User: What surface does this 67-residue minibinder cover on its target, a bacterial Fido domain-containing protein?

Target: MKIISIVEVEYVAYSLAKELMSWNEPIPDFGSRFPNILESCLAAPFHTFGGKNLYKGLIQRASALFYLMIKNHPFQNGNKRIAMTALFYFLHKNKKWLKVDNQELYNFAKWVAASNPKLKAETLLAIQKFIKTYLVNR

Starting binder: METLEELKRRHRERSAELNRRYDELAARIEAAEEAGDEAALRRNAAEIIRVMKLIDQLLDDIDRDEQ

Backbone model:
Amino acid sequence: MKIISIVEVEYVAYSLAKELMSWNEPIPDFGSRFPNILESCLAAPFHTFGGKNLYKGLIQRASALFYLMIKNHPFQNGNKRIAMTALFYFLHKNKKWLKVDNQELYNFAKWVAASNPKLKAETLLAIQKFIKTYLVNR
Amino acid sequence: METLEELKRRHRERSAELNRRYDELAARIEAAEEAGDEAALRRNAAEIIRVMKLIDQLLDDIDRDEQ
């Protein structure tokens, strides 16, 4: 399974966010990121615990990526929009397409951002269901 | 005079070509990252974003033409 690196976020996900999602406010400068938090968000979907993968498949890993990018705030601003384009690119690298209206995905990202962090498991399941609804093969 | 089956085949051929271009560009981005080649990163990132948009357009065409 293909992963997404900090370099790919800088040159692909960030550029997608600027091009598609600079609606009410500009996407922040990439240099304003918190590098350790960003690195953790990108790595965590692939972590093992006790020799087993914590997230077991593309949809679970994509959901974790989206959740963590929104909740852990690796950027000062624009975390929802950058999480959306990181999700797009991660799925596309793994031979899937997420065919959903950008505004609908952004509204869902706002819901995730407002969610209770104590209900993480429930929120992750909702994200997985959302992704399954709009996922297509390439 | 194209039949629905012929149209579906044409769409699948377009999809296969765009997927091939995507995979090629993704490999170039990985190689440019390994080499520290920022100019290649910029070029290949711009290209893969364009391919992603072309695939989105193809999916719209499929929804319109085959549905």
């Amino acid at each position: 399974m293909k992963i997404i690196s900090i370099v790919e976020v800088e040159y692909v996900a960030y550029s997608l966010a600027k091009e598609l999602m600079s609606w009410n406010e500009p996407i922040p400068d990439f240099g304003s990121r918190f590098p350790n938090i960003l690195e953790s968000c990108l790595a965590a979907p692939f972590h093992t615990f006790g020799g087993k993968n914590l997230y077991k498949g593309l949809i679970q890993r994509a959901s974790a990526l989206f959740y963590l990018m929104i909740k852990n705030h690796p950027f000062q601003n624009g975390n929802k929009r950058i999480a959306m384009t990181a999700l797009f690119y991660f799925l596309h690298k793994n031979k899937k397409w997420l065919k959903v209206d950008n505004q609908e995905l952004y509204n869902f990202a706002k819901w995730v951002a407002a969610s209770n962090p104590k209900l993480k498991a429930e929120t992750l399941l909702a994200i997985q269901k959302f992704i399954k609804t709009y996922l297509v093969n390439r | 005079m194209e039949t629905l089956e012929e149209l579906k085949r044409r769409h699948r051929e377009r999809s296969a070509e765009l997927n091939r271009r995507y995979d090629e560009l993704a490999a170039r981005i990985e190689a440019a990252e390994e080499a520290g080649d920022e100019a290649a990163l910029r070029r290949n990132a711009a290209e893969i974003i364009r391919v992603m948009k072309l695939i989105d357009q193809l999916l719209d065409d499929i929804d319109r033409d085959e549905q």

Expert: Its two helices cover a largely nonpolar, helical patch that includes target Val7, Tyr11, Val12, Leu16, Tyr89 and His92. They also reach target Trp97, on a strand, and a basic rim of Lys95, Lys99 and Arg138. All structures here, and all verdicts on whether binding rises, falls or holds, are computed rather than measured.

User: What happens in the first round, with binder Glu38 to Lys?

Expert: Glu38, on the second helix, only grazes target Tyr11. The substitution brings a large predicted loss, and the binder can no longer be placed reliably. Charge reversal may contribute, but so slight a contact does not explain the result.

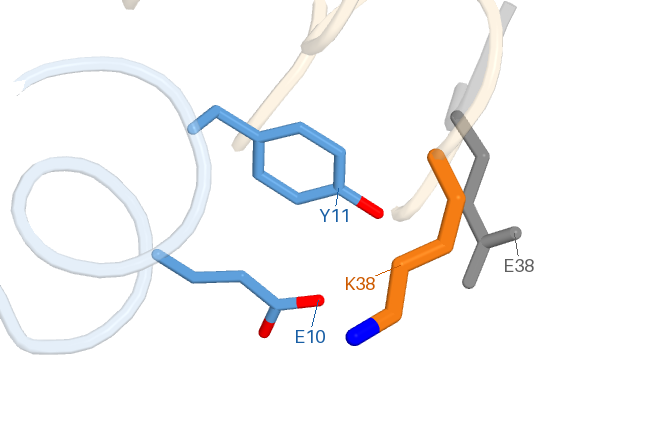
Binder Glu38 to Lys is overlaid on the parent pose, with the old side chain gray, the new one orange, and target Glu10 and Tyr11 blue. These views use one predicted model apiece and draw its polar contacts as dashes; the text counts only contacts that most of the models share.

User: What about binder Asp60 to Glu?

Expert: Asp60, late in the second helix, forms a salt bridge with target Lys99. Predicted binding is essentially unchanged, so the parent sequence keeps Asp. Glutamate makes the same bridge, probably because the flexible lysine accommodates either length of acid.

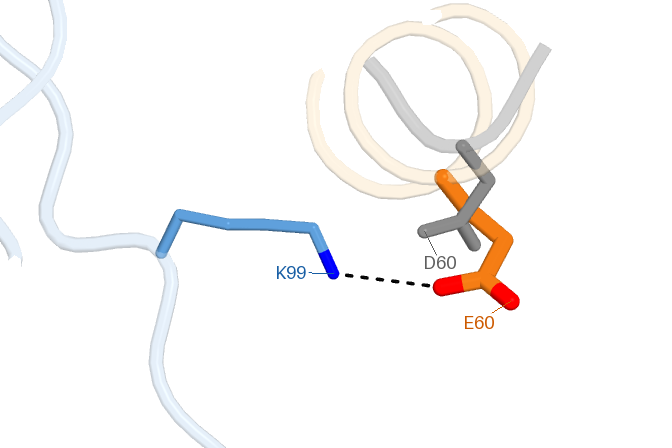
Binder Asp60 to Glu is shown with target Lys99.

User: And binder Glu38 to Ile together with Ile48 to Phe?

Expert: Glu38 brushes target Tyr11, while Ile48, midway along the same helix, rests on target Val12. The modelled interaction gets weaker, with no dependable pose. The ring may crowd the interface or the acid may be missed, but this round cannot separate the two.

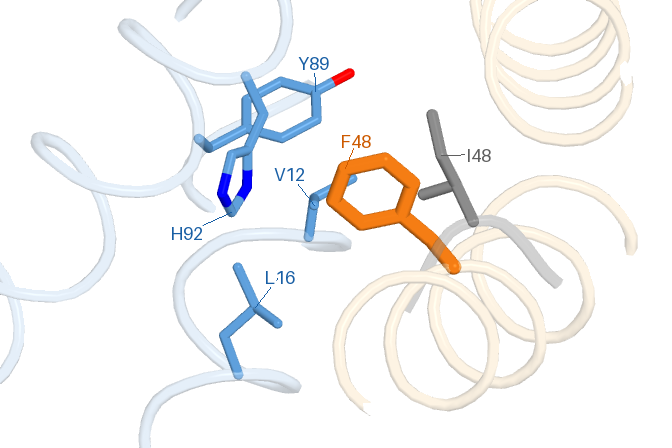
Binder Ile48 to Phe is shown with target Val12, Leu16, Tyr89 and His92.

User: How does binder Ala45 to Ile fare?

Expert: Ala45 sets its methyl group against target Tyr11. Isoleucine is expected to hurt badly, and no convincing complex emerges. The second helix probably lies too close to the target here to admit a larger, branched side chain.

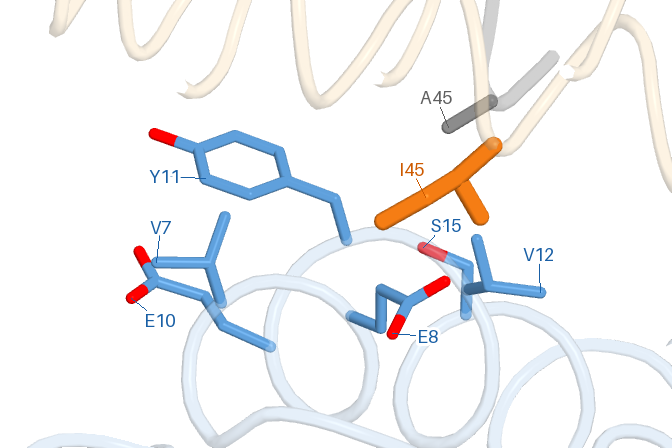
Binder Ala45 to Ile is overlaid on the parent pose near target Glu8, Tyr11, Val12 and Ser15.

User: Suppose the binder takes Tyr22 to Glu and Asp56 to Trp.

Expert: Tyr22, on the first helix, lies against target His92, Lys93 and Arg138 and hydrogen bonds to the Lys93 backbone. Asp56, on the second, just reaches target Lys99. The predicted effect is strongly negative, leaving the pose uncertain. Lost aromatic packing, the added bulk of tryptophan, or both could be responsible.

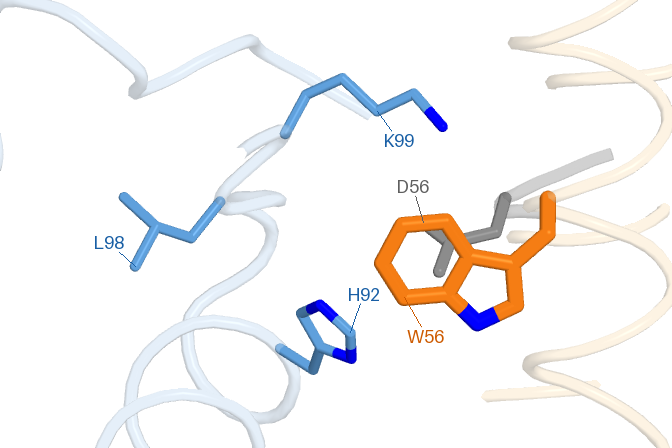
Binder Asp56 to Trp is overlaid on the parent pose beside target His92, Leu98 and Lys99.

User: What about binder Tyr22 to Asp with Lys53 to Glu?

Expert: Tyr22 has those same partners, and Lys53, on the second helix, forms a salt bridge with target Glu19. The pair gives a large predicted loss and no trustworthy placement. It removes a ring and could set two acids face to face, though neither effect is isolated.

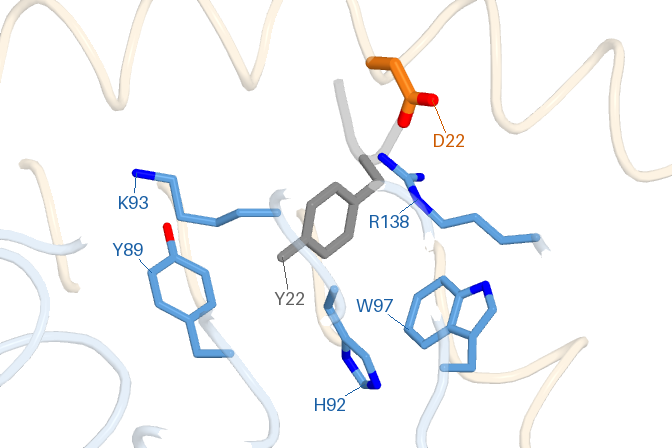
Binder Tyr22 to Asp is overlaid on the parent pose among target His92, Lys93, Trp97 and Arg138.

User: What does binder Glu38 to Ala do?

Expert: The glutamate has only its glancing contact with target Tyr11. With alanine, the modelled interaction gets much weaker and the pose is unresolved. Since this adds neither bulk nor positive charge, glutamate itself seems to matter, for reasons the contacts leave unclear.

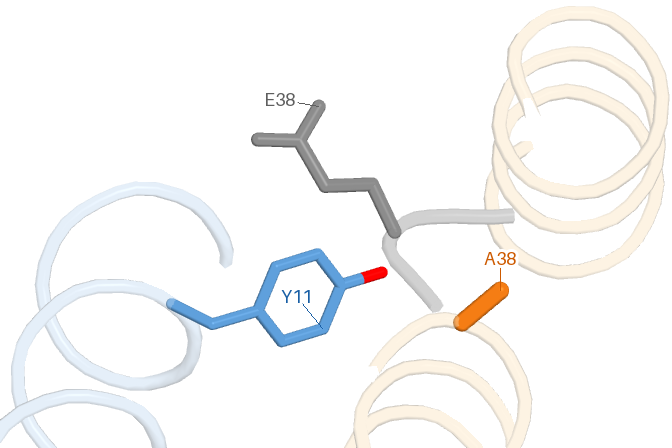
Binder Glu38 to Ala is shown with target Tyr11.

User: And binder Arg42 to Met?

Expert: Arg42, one turn further along, leans on target Tyr11. Methionine is expected to hurt greatly, and its contacts cannot be assigned with confidence. Arginine's flat, charged tip may engage the aromatic ring in a way methionine cannot match.

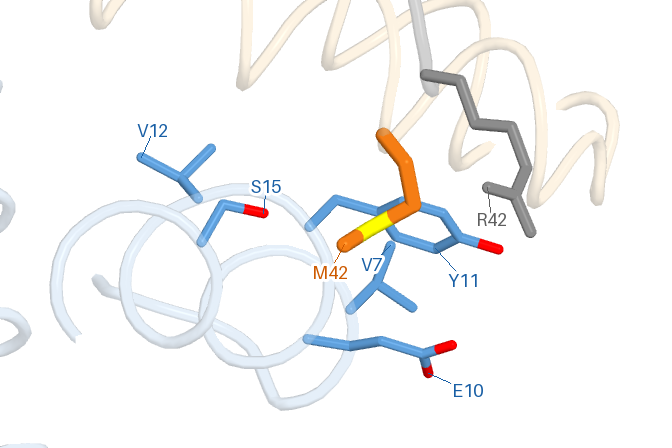
Binder Arg42 to Met is overlaid on the parent pose near target Val7, Glu10 and Tyr11.

User: What comes of binder Ala26 to Leu?

Expert: Ala26, on the first helix, has no consistent target contact. This round yields a predicted gain, and Leu26 enters the parent sequence. Leucine reaches target Tyr89 and Lys93, probably filling space beside the ring and the lysine's hydrocarbon stem. That apparently outweighs binder Met52 losing target Tyr89 and binder Leu59 losing target Val136.

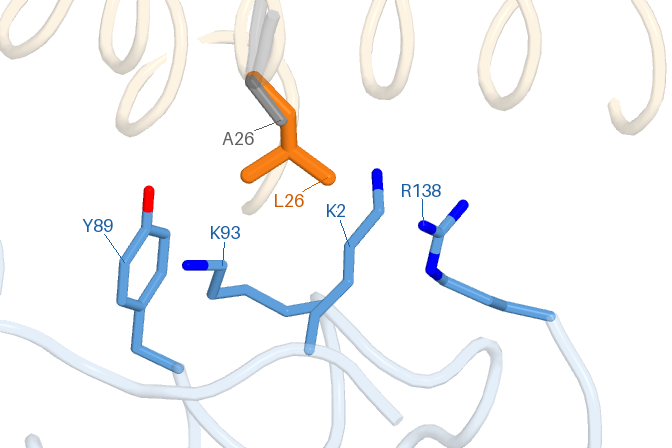
Binder Ala26 to Leu is shown with target Lys2, Tyr89, Lys93 and Arg138.

User: On that parent sequence, what about Tyr22 to Thr?

Expert: Binder Tyr22 now rests against target His92 and Arg138. The modelled interaction becomes far weaker. Threonine finds no lasting partner, the binder shifts, and its Asn19 stops packing against target Arg138. This single substitution suggests that the large ring helps seat the first helix, consistent with both rounds that put an acid here.

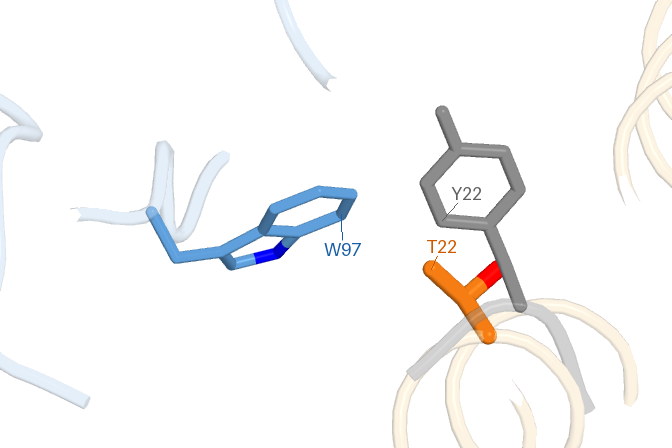
Binder Tyr22 to Thr is shown near target Trp97, with the old binder overlaid on the new pose.

User: How about binder Leu41 to Phe plus Ile55 to Thr?

Expert: On the second helix, Leu41 covers target Val7 and Tyr11, and Ile55 meets target Trp97. The predicted effect is negative, so neither is kept. Phe41 retains both partners and adds target Glu8. Thr55 leaves Trp97 for target His92 and Arg138, hydrogen bonding to the histidine. Some packing appears elsewhere, but binder Leu26 loses target Tyr89, and binder Asp23 loses its salt bridge to Arg138. The trade seems unfavorable, though neither substitution can be blamed alone.

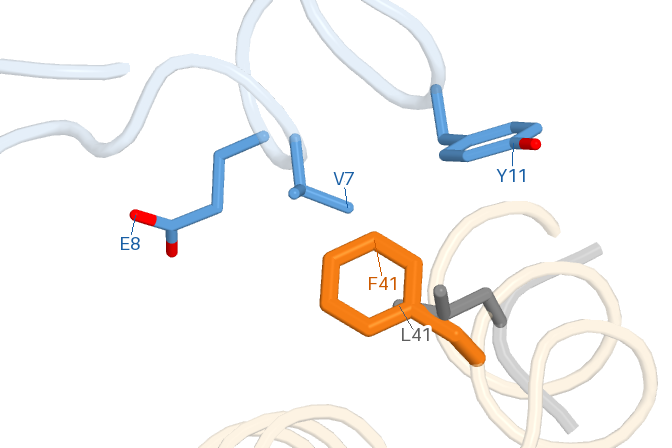
Binder Leu41 to Phe is shown with target Val7, Glu8 and Tyr11.

User: And binder Ile49 to Phe?

Expert: Ile49, in the middle of the second helix, sits against target Ser15 and Leu16. The result is a predicted loss. Phenylalanine adds target Val12, but packing disappears between binder Ala45 and target Tyr11, and between binder Lys53 and target Glu19. The ring may prop the neighboring turns away from the surface.

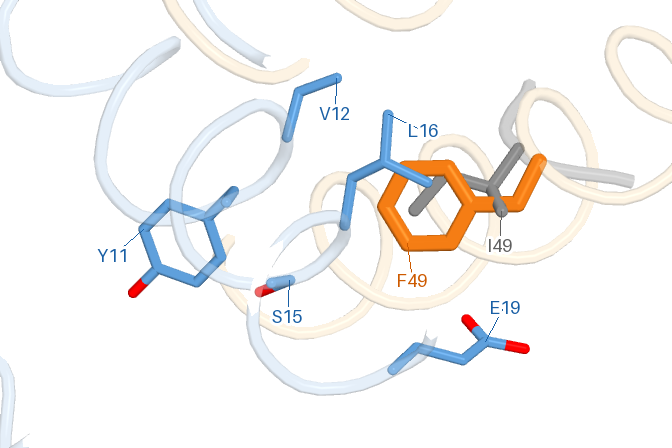
Binder Ile49 to Phe is shown with target Tyr11, Val12, Ser15, Leu16 and Glu19.

User: What happens with binder Asn19 to Ser and Ile55 to Phe?

Expert: Asn19, on the first helix, touches and hydrogen bonds to target Arg138, while Ile55 contacts target Trp97. The modelled interaction gets stronger, and both substitutions join the parent sequence. Ser19 hydrogen bonds with Arg138 through backbone and side-chain groups, Phe55 spans Trp97 and Arg138, and binder Ile48 picks up target Tyr89. A small polar residue and a broad ring may together cradle the terminal arginine, but their shares are unknown.

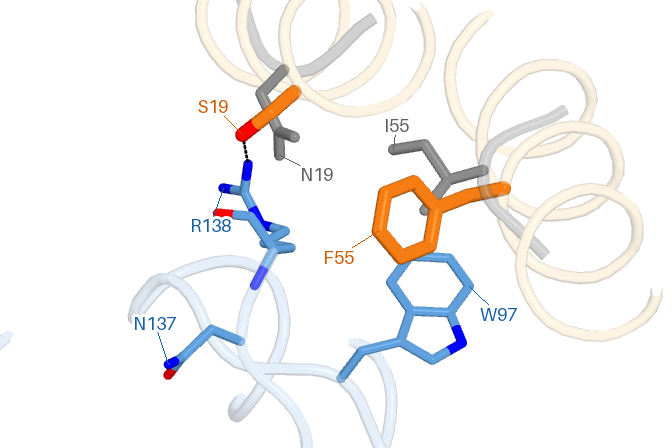
Binder Ile55 to Phe and Asn19 to Ser are shown with target Trp97, Asn137 and Arg138.

User: What about binder Ile29 to Asp?

Expert: Ile29, on the first helix, lightly touches target Glu8 and Tyr89. Aspartate is expected to hurt severely, and no reliable pose remains. It may repel Glu8 or disturb the packing between the binder's own helices; the faint contacts alone do not account for it.

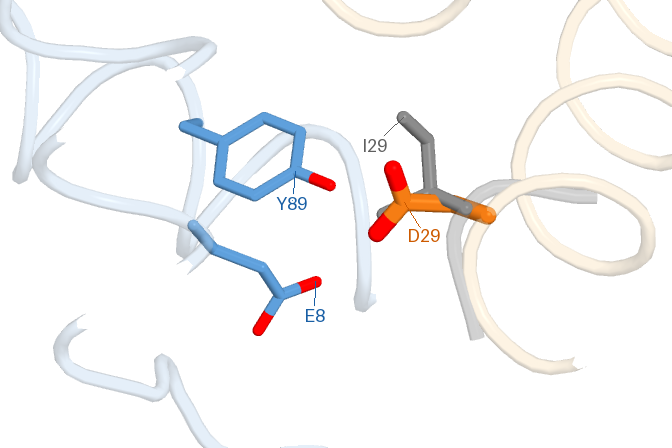
Binder Ile29 to Asp is overlaid on the parent pose beside target Glu8 and Tyr89.

User: How does binder Phe55 to Glu compare with the parent sequence?

Expert: Phe55 lies across target Trp97 and Arg138. Replacing it has a negative predicted effect. Glutamate forms a salt bridge with Arg138 but gives up Trp97, while binder Ser19 loses hydrogen bonds and binder Asp23 its salt bridge to that arginine. The new acid probably competes for a partner that is already well served.

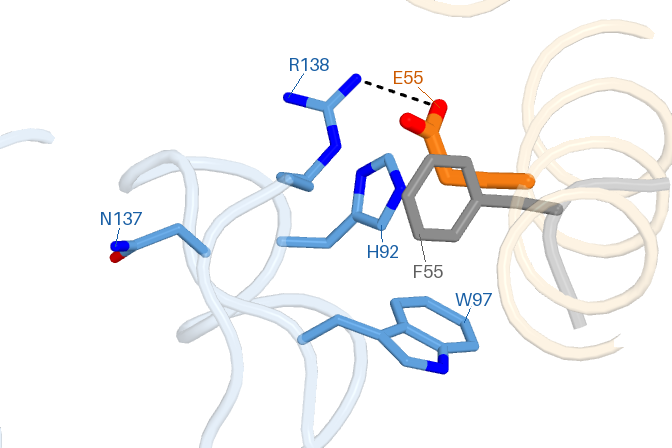
Binder Phe55 to Glu is shown with target His92, Trp97, Asn137 and Arg138.

User: And binder Ala45 to Glu with Ile49 to Asn?

Expert: Ala45 faces target Tyr11, and Ile49 covers target Ser15 and Leu16. A large predicted loss follows, without a credible pose. Burying charged or polar groups on this mostly nonpolar patch probably costs them their water with little in return, although either substitution could dominate.

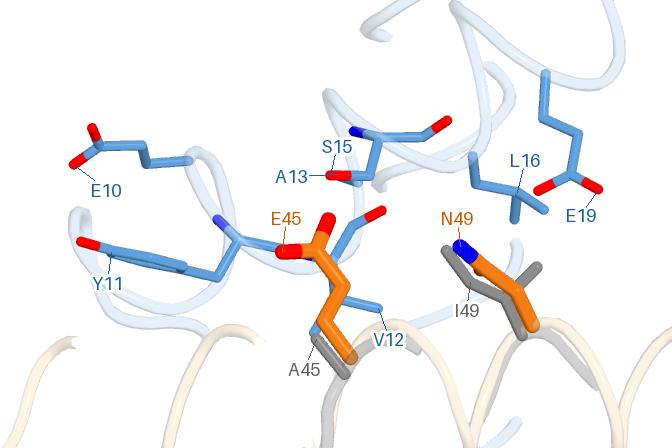
Binder Ile49 to Asn and Ala45 to Glu are overlaid on the parent pose near target Tyr11, Val12, Ser15 and Leu16.

User: What does binder Leu41 to Met do?

Expert: Leu41 nestles against target Val7 and Tyr11. The modelled interaction weakens. Methionine keeps both partners, but binder Glu38 loses its packing with Tyr11, and the salt bridge to target Lys99 passes from binder Asp60 to Asp63. Leucine's compact, branched shape may fit best, which also agrees with the round containing Phe41.

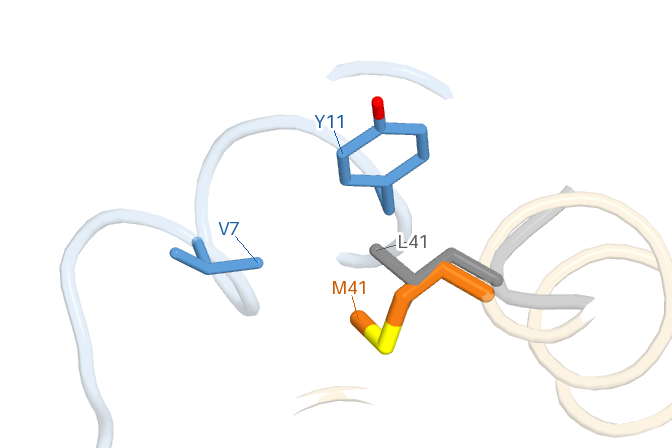
Binder Leu41 to Met is shown with target Val7 and Tyr11.

User: What about binder Leu26 to Asp?

Expert: Leu26 contacts target Tyr89 and Lys93. The substitution is expected to hurt, so leucine stays. Aspartate forms salt bridges with target Lys2 and Lys93 but sits near the like charge of target Glu8. Those bridges apparently cannot repay the repulsion and the lost nonpolar packing.

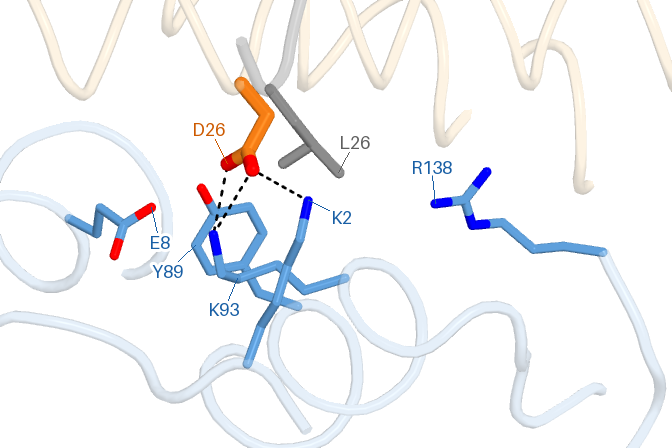
Binder Leu26 to Asp is shown with target Lys2, Glu8, Tyr89 and Lys93.

User: And binder Ser15 to Lys?

Expert: This serine, on the first helix, makes no persistent contact with the target. The predicted effect is positive, and Lys15 is carried forward. It hydrogen bonds to the backbone of target Asn137, probably because its long side chain crosses a gap that serine cannot.

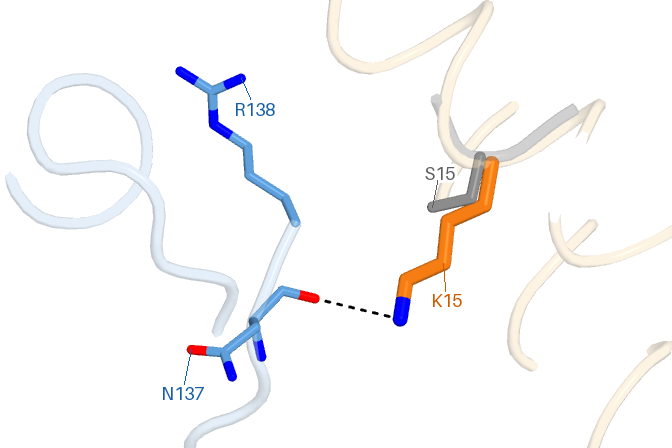
Binder Ser15 to Lys is shown with target Asn137 and Arg138.

User: Which design comes out best overall?

Expert: The one combining Ser15 to Lys, Asn19 to Ser, Ala26 to Leu and Ile55 to Phe. It shows a large predicted gain over the start, with a confidently modelled interface.

Final binder: METLEELKRRHRERKAELSRRYDELLARIEAAEEAGDEAALRRNAAEIIRVMKLFDQLLDDIDRDEQ

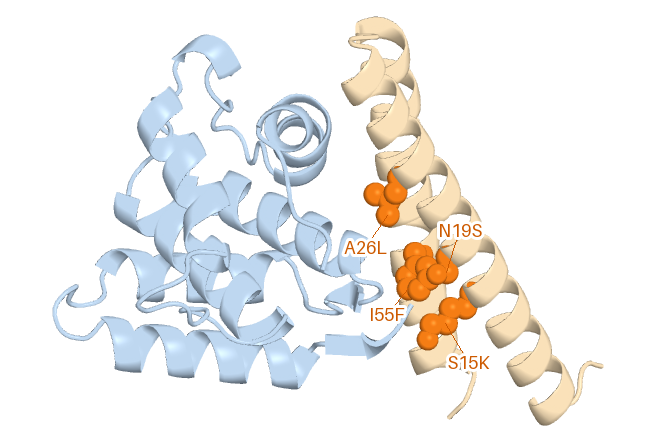
The whole final complex has the target pale blue and the binder pale orange, with side chains that differ from the start as orange spheres.

User: So what does this target want from a binder?

Expert: The predictions favor closely fitted nonpolar side chains along the target helix bearing Tyr11 and Leu16: Leu at binder position 41, a small Ala at 45 and Ile at 49. They also favor keeping binder Glu38 and Arg42 beside target Tyr11, to which Glu38 hydrogen bonds in the final model.

Around target Tyr89, His92, Trp97 and Arg138, they favor larger side chains, namely binder Tyr22, Leu26 and Phe55, with Ile29 retained nearby. At the rim, the preferred design has polar groups with enough reach: binder Lys15 and Ser19 hydrogen bond to the end of the target chain, Asp23 pairs with target Lys95 and Arg138, and Lys53 with target Glu19. Either acid at binder position 60 serves target Lys99.

The predictions disfavor extra bulk at binder positions 45 and 49, removing the ring at 22, and acids in place of the nonpolar residues at 26, 29 and 55, even where a new salt bridge forms.